# A nanobody against L-malyl-CoA/beta-methylmalyl-CoA lyase

The surface covered by this nanobody on CitE1, the L-malyl-CoA/beta-methylmalyl-CoA lyase of Haloarcula marismortui, combined a helix, neighbouring loops and strands rich in aromatic residues. Charged side chains lay among its nonpolar patches.

Target sequence: MTRLCRTFQTAPAAIPNDNSAKFLVSGLTSKGFQAPDWLVPDIEDGTAPSMKDEAVDNIIEHIPDHADDFAGDILPRVEWAYDDANARERGIEQVTRLAEAVGEELDGFVFPKVGRLDDVRDAAGVIADAERDAGLPEGTLEMAIILETAPGRSDLREICQYATDSRLSGLVFGPVDYTAELGGRTLDGERPRWDGLLEALSNETSAADIVAIGGPFDQLFHERAGVTYYNAEGYADQVAYEATIGIDGSWSLHPKQTEQANRIHMPTVEEMERDLHKIESFNEAKREGTGAVVVDGQMVDEATYKNFANTVKTVRAIDETHPAQTEAYYDDDLLARARDVELIFG

Starting nanobody: QVQLVESGGGMVQPGGSLRLSCAASGFTFSSYEMSWVRRAPGKGPEWVSYISESGGSTSYADSVKGRFTISRDNAKNTLYLQMNSLKPEDTALYYCARGFTWYYRGTYRYGMDVWGQGTQVTVSS

The two are predicted to dock like this:
Amino acid sequence: MTRLCRTFQTAPAAIPNDNSAKFLVSGLTSKGFQAPDWLVPDIEDGTAPSMKDEAVDNIIEHIPDHADDFAGDILPRVEWAYDDANARERGIEQVTRLAEAVGEELDGFVFPKVGRLDDVRDAAGVIADAERDAGLPEGTLEMAIILETAPGRSDLREICQYATDSRLSGLVFGPVDYTAELGGRTLDGERPRWDGLLEALSNETSAADIVAIGGPFDQLFHERAGVTYYNAEGYADQVAYEATIGIDGSWSLHPKQTEQANRIHMPTVEEMERDLHKIESFNEAKREGTGAVVVDGQMVDEATYKNFANTVKTVRAIDETHPAQTEAYYDDDLLARARDVELIFG
Amino acid sequence: QVQLVESGGGMVQPGGSLRLSCAASGFTFSSYEMSWVRRAPGKGPEWVSYISESGGSTSYADSVKGRFTISRDNAKNTLYLQMNSLKPEDTALYYCARGFTWYYRGTYRYGMDVWGQGTQVTVSS
């Protein structure tokens, strides 16, 4: 089952401000292309150590007020670490409290710093226990994990294979913690690229039919003469690269990043027109008893048709969740064709 | 749709005063820090002043401290800059900017994520 996640937006669940839930509420009320597919209320690295309890309280207070109007999925990031029993204990408490109080409004949880497969199984067990204790149906709450440890990287394939019959639905890359664990360094502004890891992530998650999400881009702003500017170019470059290698979604730290990533991960107008034309031509030929046709110099048969159908399925998934986005991005006529075309193979 | 619209600029002699306004719409104004930024002819942008969500905390660039006063009226969704004792070097296009502060990996970060189109202030004899 394909999960829609062009954007994985973390939002601090508490900040030291008179309105400590400011960014949580901003995420829950986002509109248009700033609305993420996954909103991640962040108790972990997005919230100061002294504010973890307030972060949980804010989620419990604000989720019920906004969840019915939020179109995407809501998956809080709890505390966890494969090698830190205290972090695991705090994470278990956070999952338990959140599932009890707002489990009907949540879609799942994000676990950081997971270890090998056994640690991933332990995290899934925490969710299962919390569902049972809260009276939620088994499998109600999904799990995503952040791949950011050496043991987790070592078990990447095994973890993805585990996902085929479990609540695990996505893997997210965490470059900062990963680099630190390996003893790597950022020298003079030069960050490790980790392209080989991203390619492996794309491959293994595709094999398991789950979501791969790239790491954050934390250079959100340029500074010049004491004034800050949003770094649109830097983020767009990273998101484009991720899309090129088959990463399904991008990590966002800000609504402007969410807008860029949502747009970049849309099938382009050109891709849509091309693939719809091939689907429509094949459908007409099928009605006339032909099993394959040549369209624009390319043979379209059952096997290649499925590639074009994926474009339409992606647009339909976005359209179901965020019709305001598809209506703004595509012409009315093109969108109507995508909504209406029969997908004979799929 | 988020919008910031500045007004109140104009031509004034040295020593004079002007009051700039910025009308905000499309967002919950009282939830955001705000700033004024200016761009003099042939120069890059220069931060001028900051005000917190409630208006309880303000700060100013050294070049304007004591002469300029930032304020806000959250009931009217309006930001103000009272500019007194104006000097020729205050000549610039003045922008209203919405602040954005967030916590990431142990660090608070501040940026300005929405800007107005600016209002021109010209100080000359």

Numbering is sequential along each chain and follows no antibody scheme. Initially, the binder's third complementarity-determining loop (CDR3) laid F100, W102, Y103, Y104 and Y108 against the target, while binder E33 and E53 paired with target K22. All structures and outcomes here were computed rather than measured, and real binding may differ.

## Y103→F and Y110→Q

In predicted binding, Y103→F with Y110→Q made the candidate inferior to the starting design, which remained the current lead. Lacking the hydroxyl, binder residue 103 left target T47 and A48 for the nonpolar P12, I15, P16 and F23, while keeping G46. Residue 110 only grazed target T228 in either form. Neither substitution could be blamed separately.

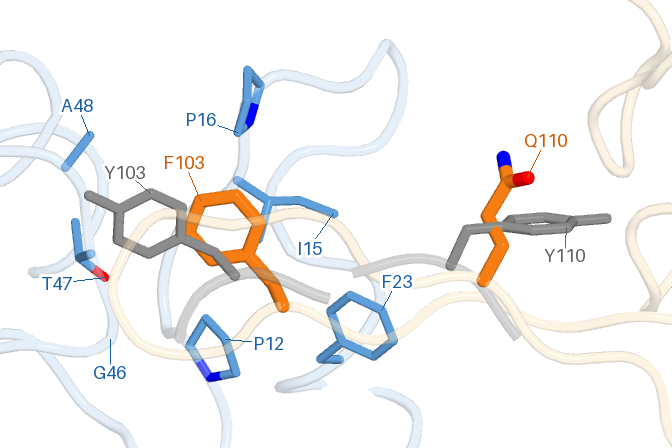
Y103→F and Y110→Q, with old side chains gray, new ones orange and target residues, including P16, F23 and T47, blue. Each close-up shows one of several predicted models, with close polar atoms joined by dashes; the description keeps to bonds found in a majority of the models.

## W102→Y and Y103→M

After W102→Y and Y103→M, the nanobody was expected to bind much as before, and neither was kept. Binder Y102 held target L220 and F221 but lost F23. M103 covered target G46, T47 and A48 as tyrosine had, suggesting that this contact needed no ring.

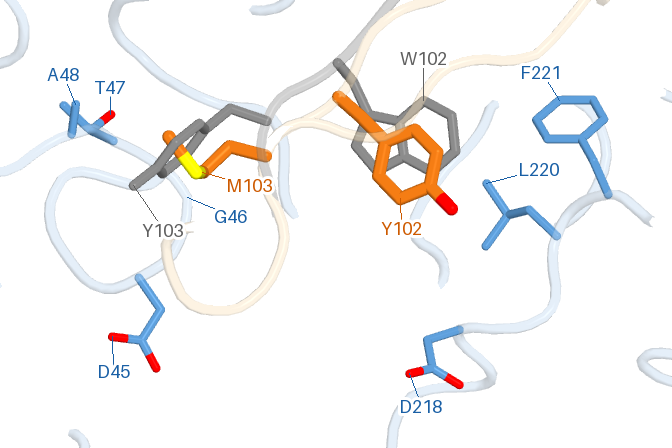
W102→Y and Y103→M with target G46, T47, A48, L220 and F221.

## W102→V and Y110→W

Taking on W102→V and Y110→W brought a large improvement in computed binding, and this candidate became the current lead. Valine kept target L220, gave up F23 and F221, and reached H254, while binder F100 gained target Y230 and K256. W110 merely brushed target F221 and T228. A compact residue at 102 may have let CDR3 settle better, although the substitutions were not tested apart.

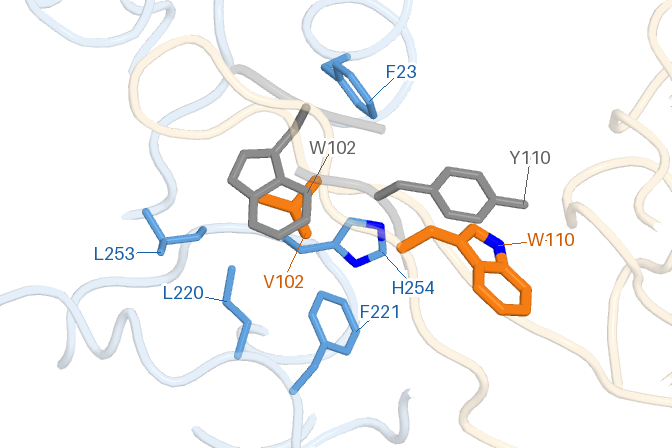
W102→V and Y110→W with target F23, L220, F221 and H254.

## E33→Y and W110→Y

Modelled binding after E33→Y and W110→Y was on par with that of the current lead, which stood. In CDR1, E33 had only a marginal contact with target K22 at this stage, and tyrosine found no stable partner. Either ring at binder position 110 skimmed target F221 and T228, so apparently little was at stake.

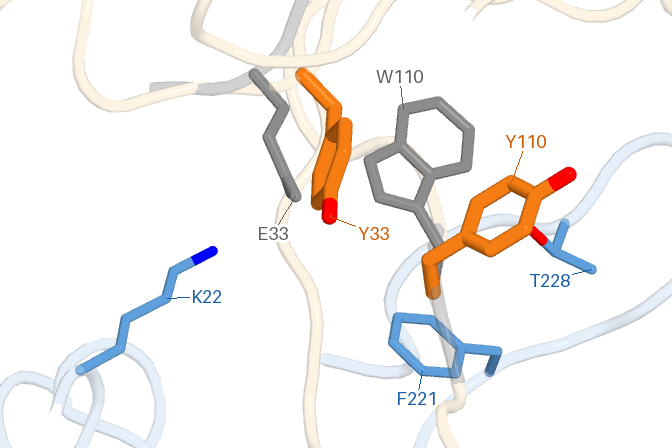
E33→Y and W110→Y with target K22, F221 and T228.

## R105→M and W110→L

The R105→M and W110→L substitutions reduced predicted affinity and were dropped. Binder R105, in CDR3, had formed a salt bridge with target D45 and rested against V176; uncharged methionine did neither. L110 remained peripheral, but binder M112 lost a backbone hydrogen bond to target Y230. Either polar loss could have contributed.

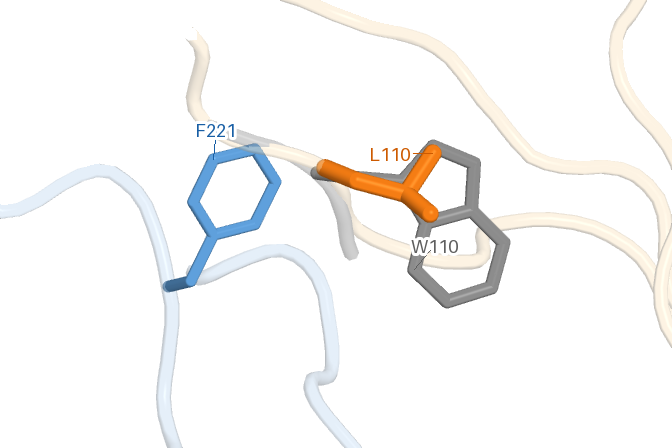
W110→L beside target F221.

## S31→Q, G99→A and W110→Y

Together, S31→Q, G99→A and W110→Y left the candidate level with the current lead in predicted binding, and were not adopted. Binder positions 31 in CDR1 and 99 in CDR3 had no lasting target contact before or after, and residue 110 still lay at the fringe of target F221 and T228.

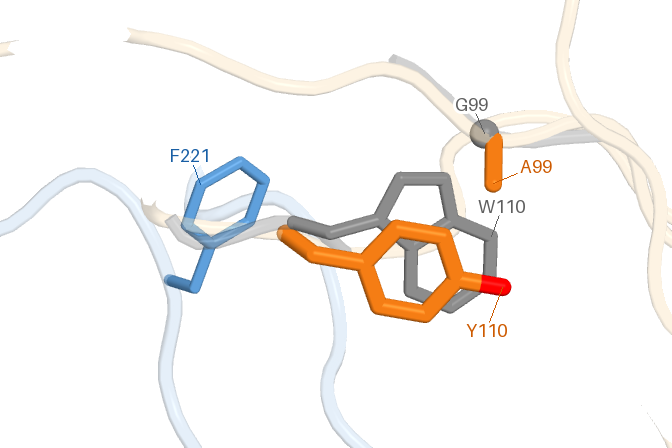
G99→A and W110→Y with target F221.

## T101→I and Y108→N

After T101→I and Y108→N, the nanobody was expected to bind more loosely, and the pair was discarded. Binder Y108 had covered target I15 and P16 and hydrogen-bonded to the P16 backbone. The shorter asparagine lost all of this, which probably outweighed the closer fit of binder I101 against target F23.

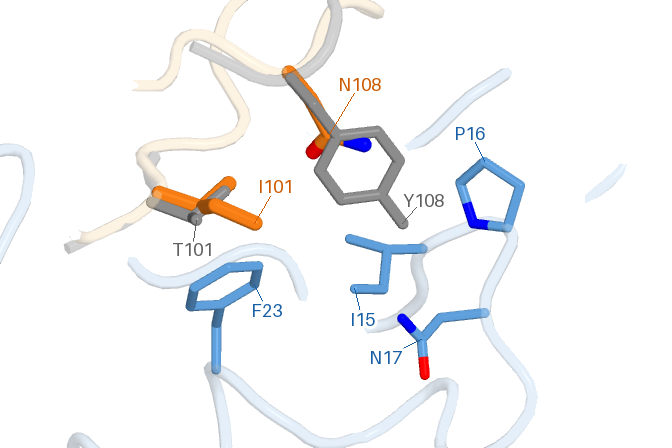
T101→I and Y108→N with target I15, P16, N17 and F23.

## T101→Y and W110→Y

Introducing T101→Y and W110→Y gave a slight loss of computed binding, so the current lead stayed. Binder Y101 engaged target F23 and H254 no more than threonine had, while Y110 gained a backbone hydrogen bond to target T228. These contacts did not explain the decline.

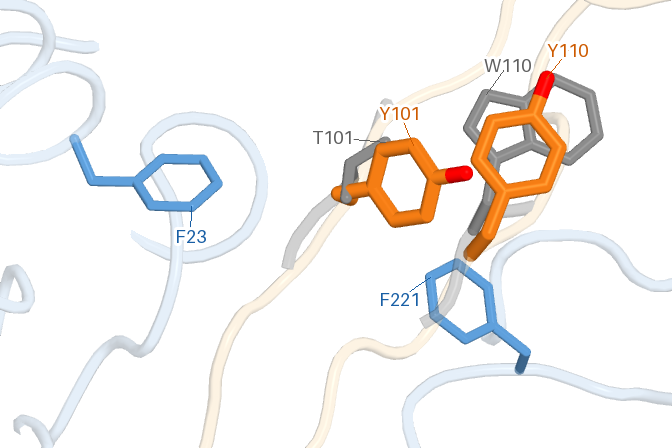
T101→Y and W110→Y with target F23 and F221.

## S31→Q and W110→Y

Predicted binding after S31→Q and W110→Y was better than that of the current lead, and both were carried forward. Binder Y110 made a backbone hydrogen bond to target T228, whereas Q31, like serine, had no settled partner. The bond may have helped, though it had not sufficed alongside T101→Y. The earlier candidate that also carried G99→A lacked both bond and gain, hinting that glycine's flexibility mattered to the loop.

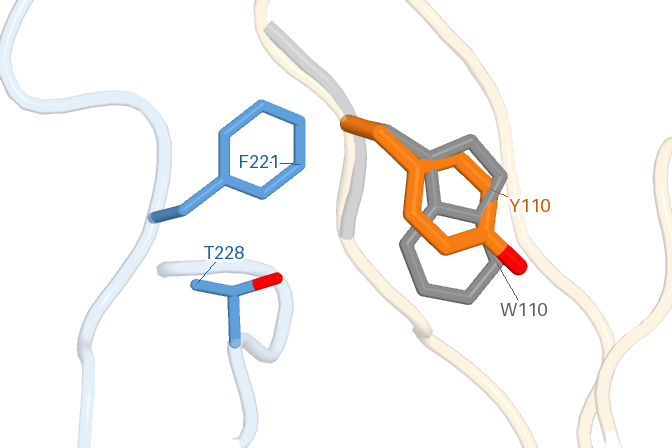
W110→Y with target F221 and T228.

## K43→E

The K43→E substitution was neutral for modelled affinity and was not retained. This framework position did not engage the target with either charge, and a new contact between binder T101 and target F23 brought no evident benefit.

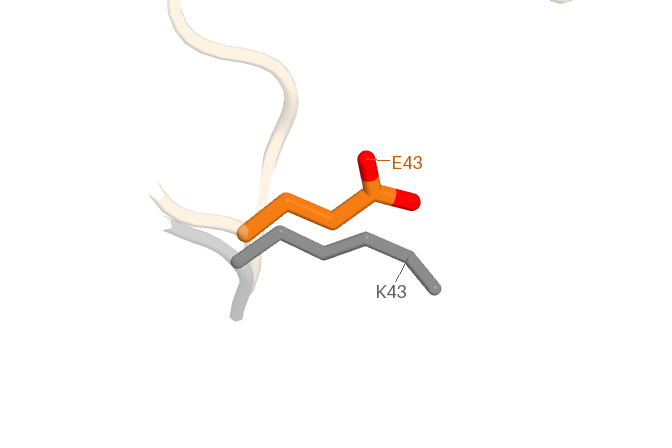
K43→E, with no target residue near enough to be drawn.

## R109→Y

In computed binding, R109→Y put the candidate on par with the current lead, which was kept. The CDR3 arginine had touched target F221 and hydrogen-bonded to the D218 backbone, whereas tyrosine lay against L220 and F221. Added nonpolar contact may have offset the lost bond.

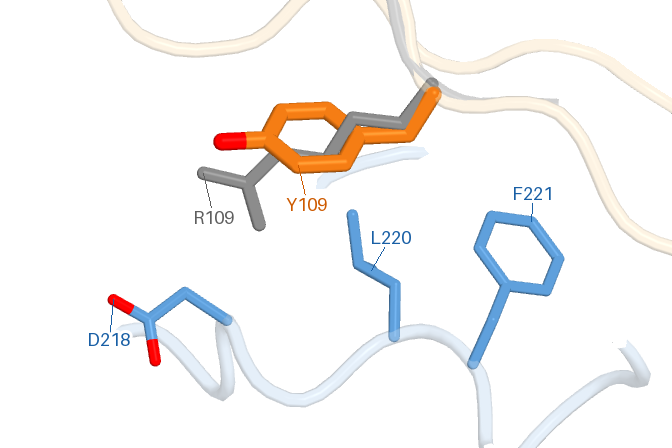
R109→Y with target D218, L220 and F221.

## M112→L

After M112→L, the nanobody was predicted to bind as before, and methionine stayed. Both versions of this CDR3 residue formed backbone-to-backbone hydrogen bonds with target T228 and Y230. Such pairing uses no side-chain atoms, which plausibly explained the tolerance.

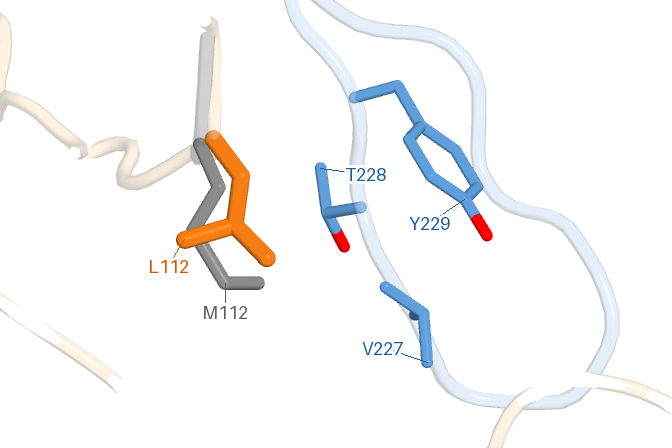
M112→L with target V227, T228 and Y229.

## Y110→T

Taking on Y110→T resulted in a loss of predicted binding, so tyrosine was retained. The backbone hydrogen bond to target T228 gave way to glancing contacts with F221 and T228, and binder D113 lost its salt bridge to target K256. The beta-branched threonine may have shifted this stretch of CDR3.

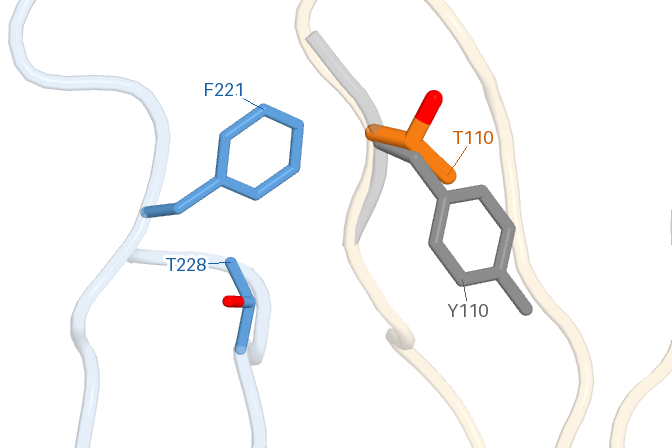
Y110→T with target F221 and T228.

## Q31→R and Q82→L

Modelled binding after Q31→R and Q82→L was slightly better, making this candidate the current lead. Where glutamine had found no partner, binder R31 hydrogen-bonded to target S26, T29 and S30, including the S26 backbone. Arginine's reach and multiple donors suit such a hydroxyl-rich patch. Framework residue 82 made no stable target contact in either form, so R31 was the likelier contributor, though it was not tested alone.

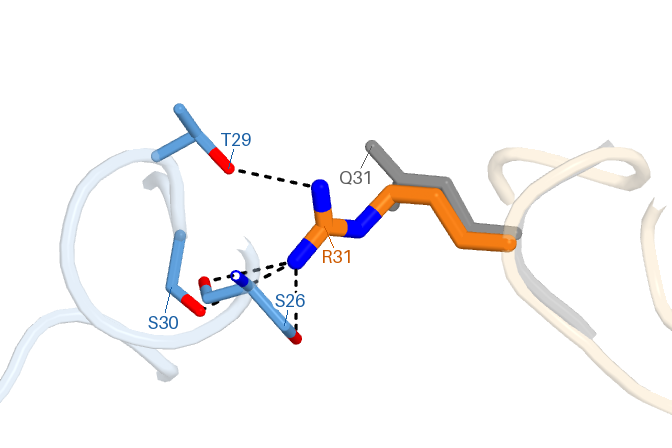
Q31→R with target S26, T29 and S30.

## T58→I and R109→K

In the predictions, T58→I with R109→K appeared neutral, and neither was adopted. Binder residue 58, in CDR2, stayed out of the interface. K109 leaned on target F221 as arginine had, presumably through a similar aliphatic stem.

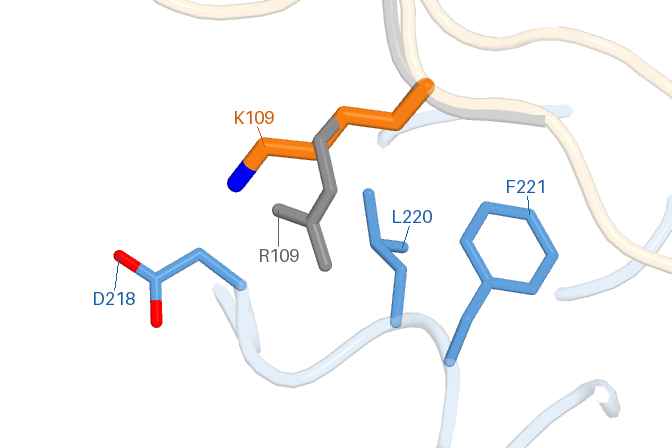
R109→K with target D218, L220 and F221.

## What the target wants from a binder

The best design carried S31→R, Q82→L and W102→V. Its predicted binding was far better than that of the starting nanobody, and its interface was modelled with confidence.

Final nanobody: QVQLVESGGGMVQPGGSLRLSCAASGFTFSRYEMSWVRRAPGKGPEWVSYISESGGSTSYADSVKGRFTISRDNAKNTLYLLMNSLKPEDTALYYCARGFTVYYRGTYRYGMDVWGQGTQVTVSS

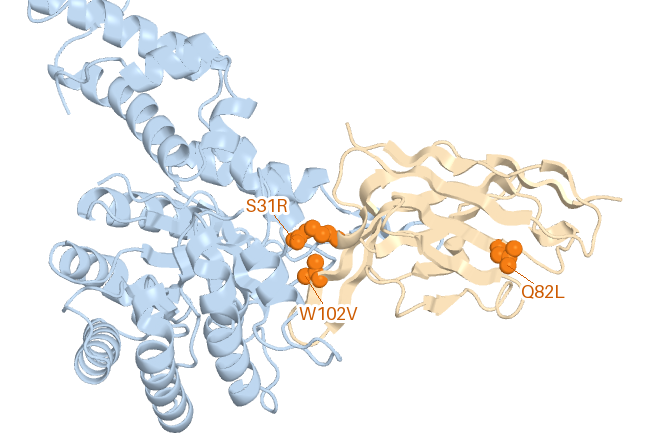
The final complex, with the target pale blue, the binder pale orange and the side chains of S31→R, Q82→L and W102→V as orange spheres.

The predictions favored an aromatic CDR3 around a compact residue at 102, where valine accompanied the largest gain. Binder F100 lay against target F221, Y230, H254 and K256, and binder Y104 against target D218 and L253. Binder Y103 and Y108 shared the patch around target I15 and P16.

Along the target strand bearing T228 and Y230, they favored backbone hydrogen bonds from binder residues 110 and 112, with tyrosine at 110 and methionine or leucine at 112. Framework P45 and W115 covered target V227 nearby. Polar partners completed the site: binder R31 for the target's hydroxyl patch, E33 and E53 for target K22, and D113 for target K256. Binder position 109 accepted arginine, lysine or tyrosine.

The predictions argued most directly against threonine at binder position 110. Candidates that replaced R105 or Y108, enlarged T101, or combined Y103→F with Y110→Q also fared worse, although each of those warnings came from paired substitutions.